Biochemist: The target is the AMP-binding enzyme C-terminal domain-containing protein from Paenibacillaceae, and the starting binder is a nanobody. Residues are numbered sequentially along each chain.

Target: MMVIDSAVIGLSLPCEGERLVACVVLRDGGSLDLAQLQAFCEPSLARYKWPTQLFILDSLPRTVVDKVDKKQLRKQLFNLIPKS

Starting nanobody: QVQLQESGGGLVQPGGSLRLSCSASGSGFRPDTMGWYRQALGKQRELVANINSGGTIKYIDSVKGRFTISRDNAKNMVYLQMNSLKPEDTAVYFCNALLRALEYPGIYAPYWGQGTQVTVSS

Everything said here about structure and binding is calculated; none of it has been measured. The first step pairs two mutations in the CDR3 loop: glycine 106 to proline and proline 110 to asparagine. What do the old residues do?

Structural biologist: The binder's Gly106 makes a backbone-to-backbone hydrogen bond with the target's Asp58, and its Pro110 packs against Leu54 and Ile56 on a target strand. With both changed, computed binding goes down, and the starting design remains the incumbent. The model finds no placement it trusts, so new contacts can't be read. Proline is stiffer than glycine and may spoil the loop's shape, but the pair doesn't show which mutation is at fault.

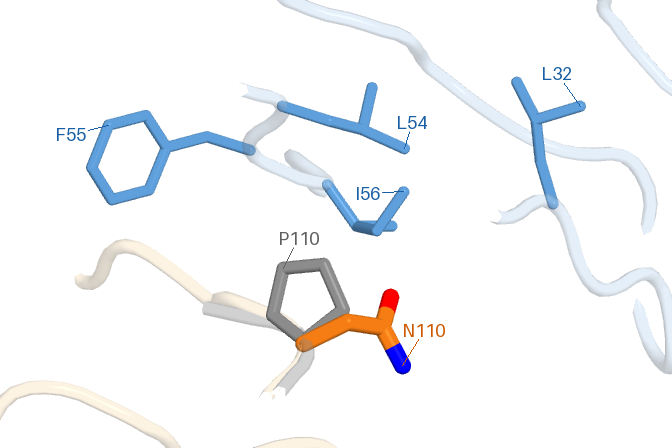
Proline 110 to asparagine, laid onto the earlier pose, with the old side chain gray, the new one orange, and the target's Leu32, Leu54, Phe55 and Ile56 blue. Only one of the repeated predictions is pictured each time, with dashes for its possible hydrogen bonds; the text counts only contacts that most of the models share.

Biochemist: Next, still on the starting design, come tyrosine 108 to asparagine and proline 110 to phenylalanine, again in CDR3. What is at stake?

Structural biologist: Tyr108 shares a backbone-to-backbone hydrogen bond with the target's Ile56, packs on Ile56 and Asp58, and also hydrogen-bonds to Asp58. Pro110 covers Leu54 and Ile56. The double mutant is inferior by the score, so the incumbent stays. Its predicted position is too uncertain to interpret. Asparagine has no aromatic ring to lay on Ile56, which may contribute, though the bulky phenylalanine could equally be responsible.

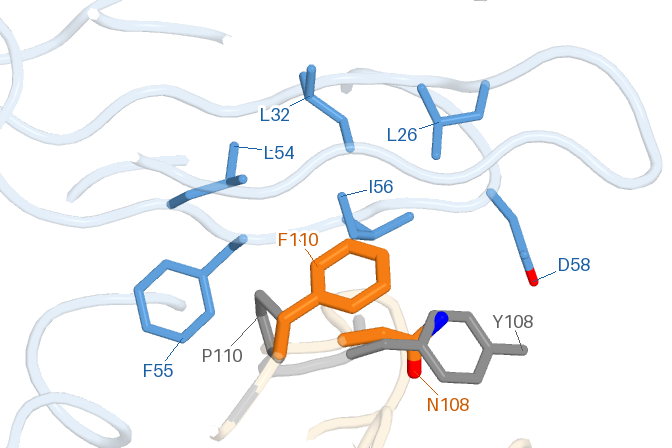
Tyrosine 108 to asparagine and proline 110 to phenylalanine, laid onto the earlier pose, beside the target's Leu26, Leu32, Leu54, Phe55, Ile56 and Asp58.

Biochemist: The third step takes proline 31, in CDR1, to isoleucine and isoleucine 107, in CDR3, to valine. Does either touch the target?

Structural biologist: Pro31 has no lasting contact. Ile107 is buried among the target's Phe55, Leu57, Gln76, Leu77 and Leu80, between strand and helix. By the score the change is a wash, and the incumbent is kept. Val107 still reaches Leu57, Gln76 and Leu80, while the binder's Tyr104 picks up Lys75. Valine is only slightly smaller and just as greasy, which probably explains the tie.

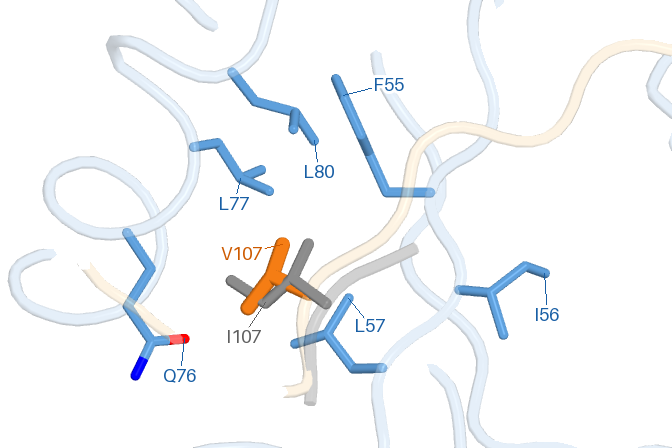
Isoleucine 107 to valine, with the target's Phe55, Ile56, Leu57, Gln76, Leu77 and Leu80.

Biochemist: What about phenylalanine 29 to tyrosine, alone, in CDR1?

Structural biologist: Phe29 only grazes the target's Leu80. Computed binding stays level, and the incumbent is unchanged. Tyr29 has no steady contact at all; with so little there to begin with, there was probably little to lose.

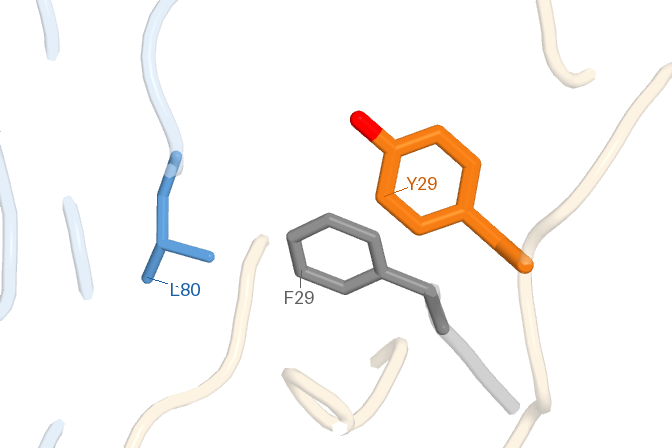
Phenylalanine 29 to tyrosine, near the target's Leu80.

Biochemist: Now two neighbors in CDR3 change together: isoleucine 107 to alanine and tyrosine 108 to leucine.

Structural biologist: Those are the buried Ile107 and the Tyr108 that bonds to Ile56 and Asp58. The pair is predicted to destabilize the complex, and the incumbent holds. No reliable pose comes out. Alanine fills much less of the greasy pocket and leucine brings no ring or hydroxyl, so either could hurt; the step can't separate them.

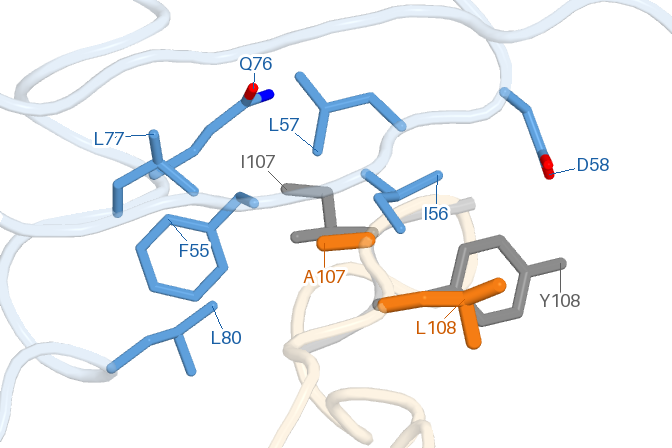
Isoleucine 107 to alanine and tyrosine 108 to leucine, with the target's Phe55, Ile56, Leu57, Asp58, Gln76, Leu77 and Leu80.

Biochemist: Suppose the same tyrosine 108 goes to tryptophan, with nothing else altered?

Structural biologist: Tyr108's ring and its hydrogen bonds to Ile56 and Asp58 are what is being tested. The two designs come out even, so the incumbent stays. Trp108 keeps the backbone bond with Ile56, packs on Ile56 and Asp58, and adds Leu57, but the separate hydrogen bond to Asp58 is gone. The larger aromatic surface may make up for that loss.

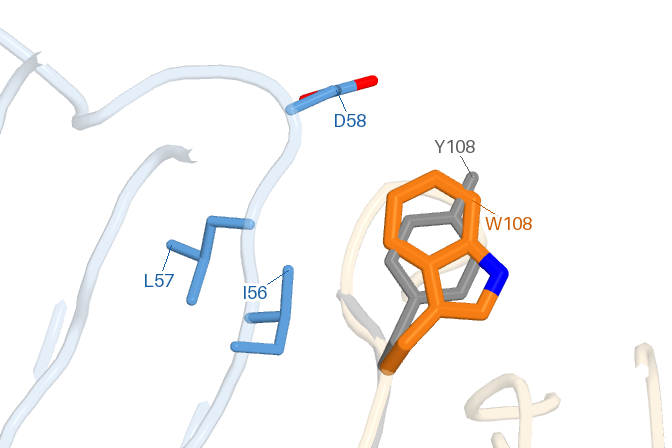
Tyrosine 108 to tryptophan, beside the target's Ile56, Leu57 and Asp58.

Biochemist: Isoleucine 107 to glycine and proline 110 to serine come next, on the same incumbent.

Structural biologist: Both old residues pack on greasy parts of the target: Ile107 between strand and helix, Pro110 on Leu54 and Ile56. Computed binding goes down, and the mutant is set aside. The model offers no dependable pose. Glycine has no side chain to fill the space Ile107 occupied, a plausible cause, but serine 110 came along with it.

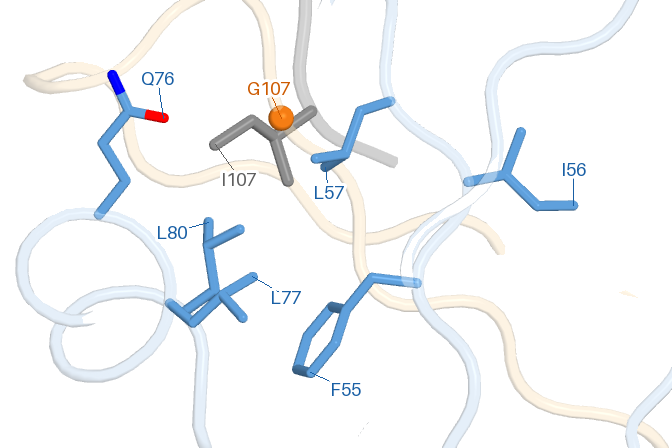
Isoleucine 107 to glycine, with the target's Phe55, Ile56, Leu57, Gln76, Leu77 and Leu80.

Biochemist: And tyrosine 108 to histidine with alanine 109 to glycine?

Structural biologist: Tyr108 has the contacts already described, and Ala109 packs on the target's Phe55. This double mutant is also inferior by the score, leaving the incumbent in place, and its pose is not trustworthy. Histidine's ring is smaller and more polar than tyrosine's, so it may suit Ile56 less well. Glycine also gives up the methyl group facing Phe55, and the two effects are not separated.

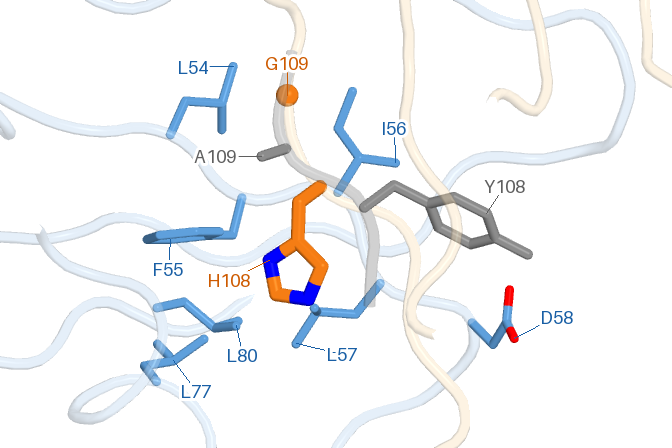
Tyrosine 108 to histidine and alanine 109 to glycine, with the target's Leu54, Phe55, Ile56, Leu57, Asp58, Leu77 and Leu80.

Biochemist: Leucine 98 to threonine sits at the start of CDR3. Is it near the target?

Structural biologist: Leu98 brushes Ile56 and little more. The mutation leaves computed binding about where it was, and the incumbent continues. Thr98 has no steady contact, while the binder's Pro110 trades Leu54 for Asp33. Such a marginal contact was probably worth little.

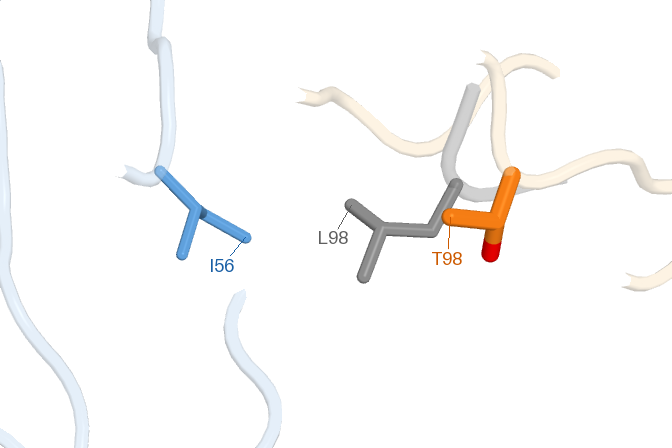
Leucine 98 to threonine, near the target's Ile56.

Biochemist: Then phenylalanine 29 to valine is combined with tyrosine 108 to phenylalanine, which removes just the hydroxyl.

Structural biologist: Phe29 grazes Leu80; Tyr108 makes the bonds to Ile56 and Asp58. Together the mutations are predicted to destabilize the complex, and the incumbent survives. There is no firm pose to inspect. Losing the hydroxyl is a tempting explanation, but tryptophan 108 lacks that hydroxyl too and broke even, so the contacts don't settle it.

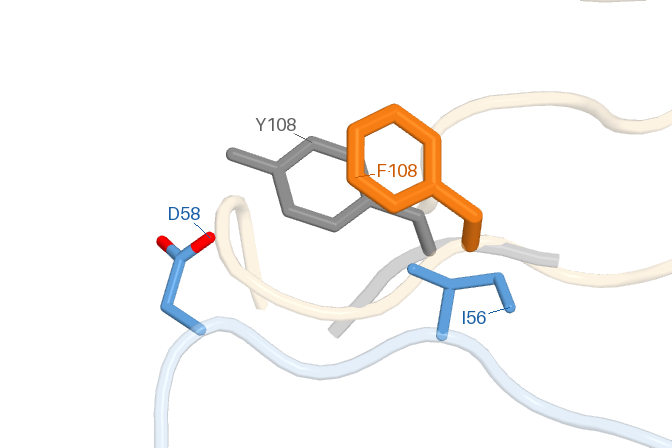
Tyrosine 108 to phenylalanine, beside the target's Ile56 and Asp58.

Biochemist: Proline 110 to asparagine returns, now with threonine 56 to asparagine in CDR2.

Structural biologist: Thr56 has no steady target contact, and Pro110 packs on Leu54 and Ile56. This time computed binding goes up, and the double mutant becomes the incumbent. Asn110's side chain hydrogen-bonds to the backbone of the target's Leu32, and the binder's Trp112 gains a hydrogen bond to Asp33. A polar side chain can make a bond that proline's cannot, a likely source of the gain, though asparagine 56 was never tested apart.

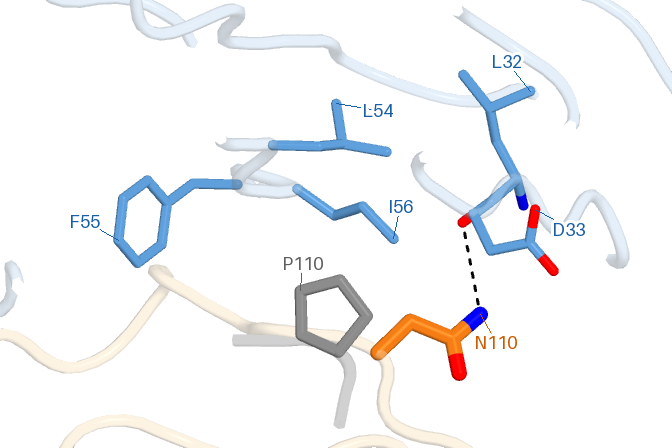
Proline 110 to asparagine, with the target's Leu32, Asp33, Leu54, Phe55 and Ile56.

Biochemist: On that new incumbent, glutamate 103 goes to glycine and glycine 106 to proline.

Structural biologist: Glu103 hardly meets the target's Asn79, whereas Gly106 holds the backbone bond with Asp58. The pair is inferior by the score, so the incumbent stands. Again the pose can't be relied on. Proline 106 has now appeared in two losing pairs, which fits the idea that its stiffness disturbs this stretch, but it has never been tried alone.

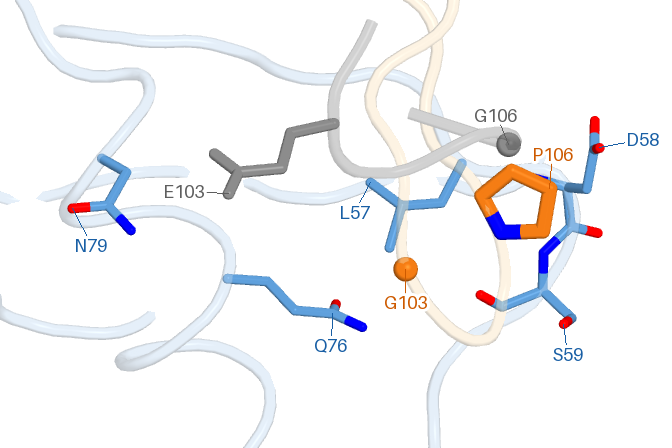
Glycine 106 to proline and glutamate 103 to glycine, laid onto the earlier pose, with the target's Leu57, Asp58, Ser59, Gln76 and Asn79.

Biochemist: Isoleucine 107 to valine comes back, this time by itself on the current incumbent.

Structural biologist: Ile107 still packs on Phe55, Leu57, Gln76, Leu77 and Leu80. Valine is predicted to stabilize the complex by a large margin, and it is carried forward as the incumbent. The binder shifts: Val107 keeps only Leu57, while Gln1 packs on Lys83, and Val2 packs on Leu80 and forms a backbone-to-backbone hydrogen bond with Ile81. Phe29's packing on Leu80 and Trp112's bond to Asp33 disappear. Perhaps the smaller side chain lets the nanobody settle where its N-terminus also takes part.

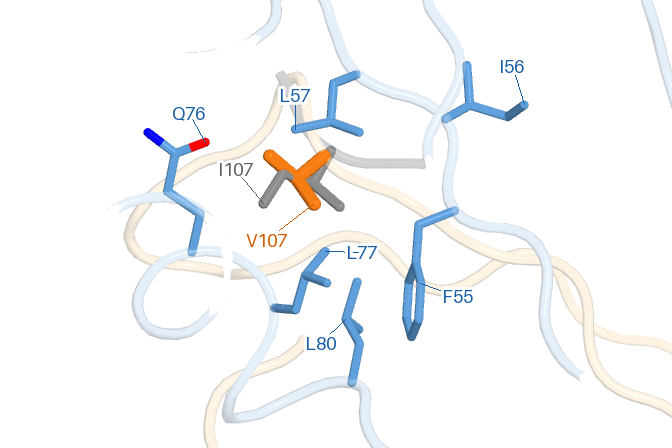
Isoleucine 107 to valine, with the target's Phe55, Ile56, Leu57, Gln76, Leu77 and Leu80.

Biochemist: With that in place, what of tyrosine 104 to threonine in CDR3?

Structural biologist: Tyr104 packs on Gln76 of the target helix. Computed binding drops sharply, and the incumbent is retained. The mutant's pose is unclear. Threonine is far smaller and has no ring, so it probably cannot cover the helix as tyrosine does.

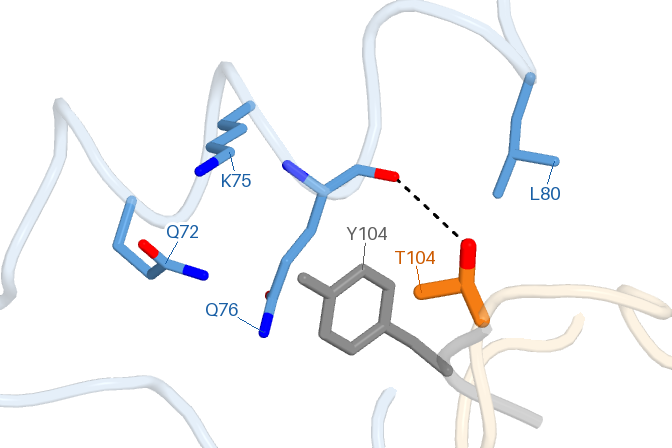
Tyrosine 104 to threonine, beside the target's Gln72, Lys75, Gln76 and Leu80.

Biochemist: Threonine 33 to glutamine, in CDR1?

Structural biologist: Thr33 makes no steady target contact. Even so, the mutation is far inferior by the score, and the incumbent remains. No convincing pose emerges, and the contacts don't explain so large a drop.

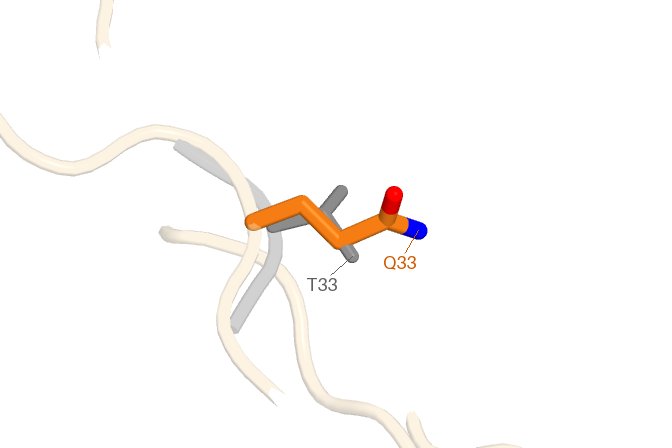
Threonine 33 to glutamine, laid onto the earlier pose, with no target residue close enough to be drawn.

Biochemist: And alanine 101 to leucine, early in CDR3?

Structural biologist: Ala101 packs on the target's Leu80. The mutation is predicted to destabilize the complex severely, so the incumbent is not replaced. Leu101 has no steady contact, and the binder moves. Thr33 now bonds to and packs on Asp33, and Gln44 packs on Arg47, but the Gln1 and Val2 contacts vanish. Leucine is probably too bulky for this close spot.

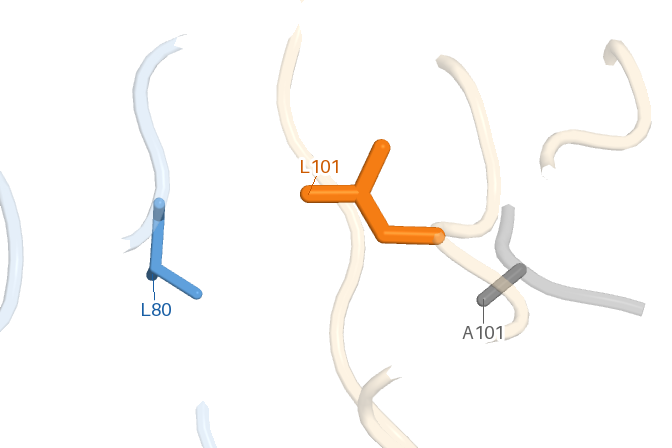
Alanine 101 to leucine, with the old binder laid onto the new pose and the target's Leu80 drawn.

Biochemist: Which design finishes as the overall best?

Structural biologist: The one with asparagine 56, asparagine 110 and valine 107. It is far superior to the start by the score, with moderate confidence in its predicted interface.

Final nanobody: QVQLQESGGGLVQPGGSLRLSCSASGSGFRPDTMGWYRQALGKQRELVANINSGGNIKYIDSVKGRFTISRDNAKNMVYLQMNSLKPEDTAVYFCNALLRALEYPGVYANYWGQGTQVTVSS

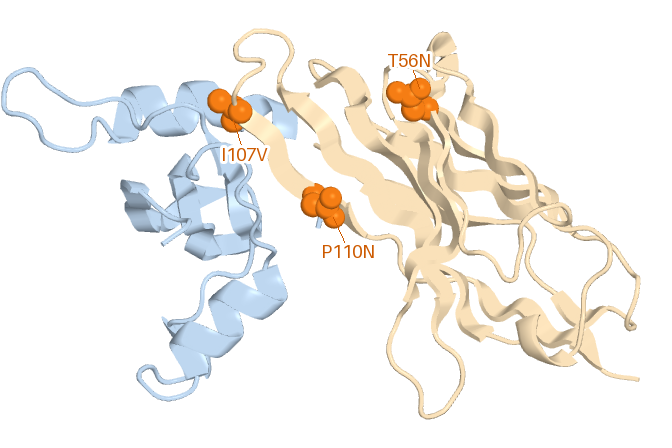
The whole final complex, target pale blue and binder pale orange, with the side chains that differ from the start as orange spheres.

Biochemist: So what does this target want from a binder?

Structural biologist: The predictions favor a CDR3 loop laid along the strand from Phe55 to Leu57 and against the helix ending at Leu80. Position 107 favors a mid-sized greasy side chain, valine above all; alanine and glycine appear only in losing pairs. Position 108 favors tyrosine or tryptophan. Asparagine, leucine, histidine and phenylalanine there all lost, but always with a partner mutation.

Position 104 favors tyrosine over threonine, and 101 favors alanine over leucine; both were tested alone. Glycine 106 is best left alone, with proline there a suspect rather than a proven culprit. Asparagine 110 did well beside asparagine 56 but lost beside proline 106, and its bond to Leu32 is not among the final design's main contacts.

Outside CDR3, the N-terminus earns its place: Gln1, Val2 and Gln3 lie against the target's Leu80 to Lys83 stretch. Threonine 33 is worth keeping, for reasons the contacts don't reveal. Positions 29 and 98 tolerated single changes in the starting design. Above all, avoid bulk at 101 and the loss of the ring at 104.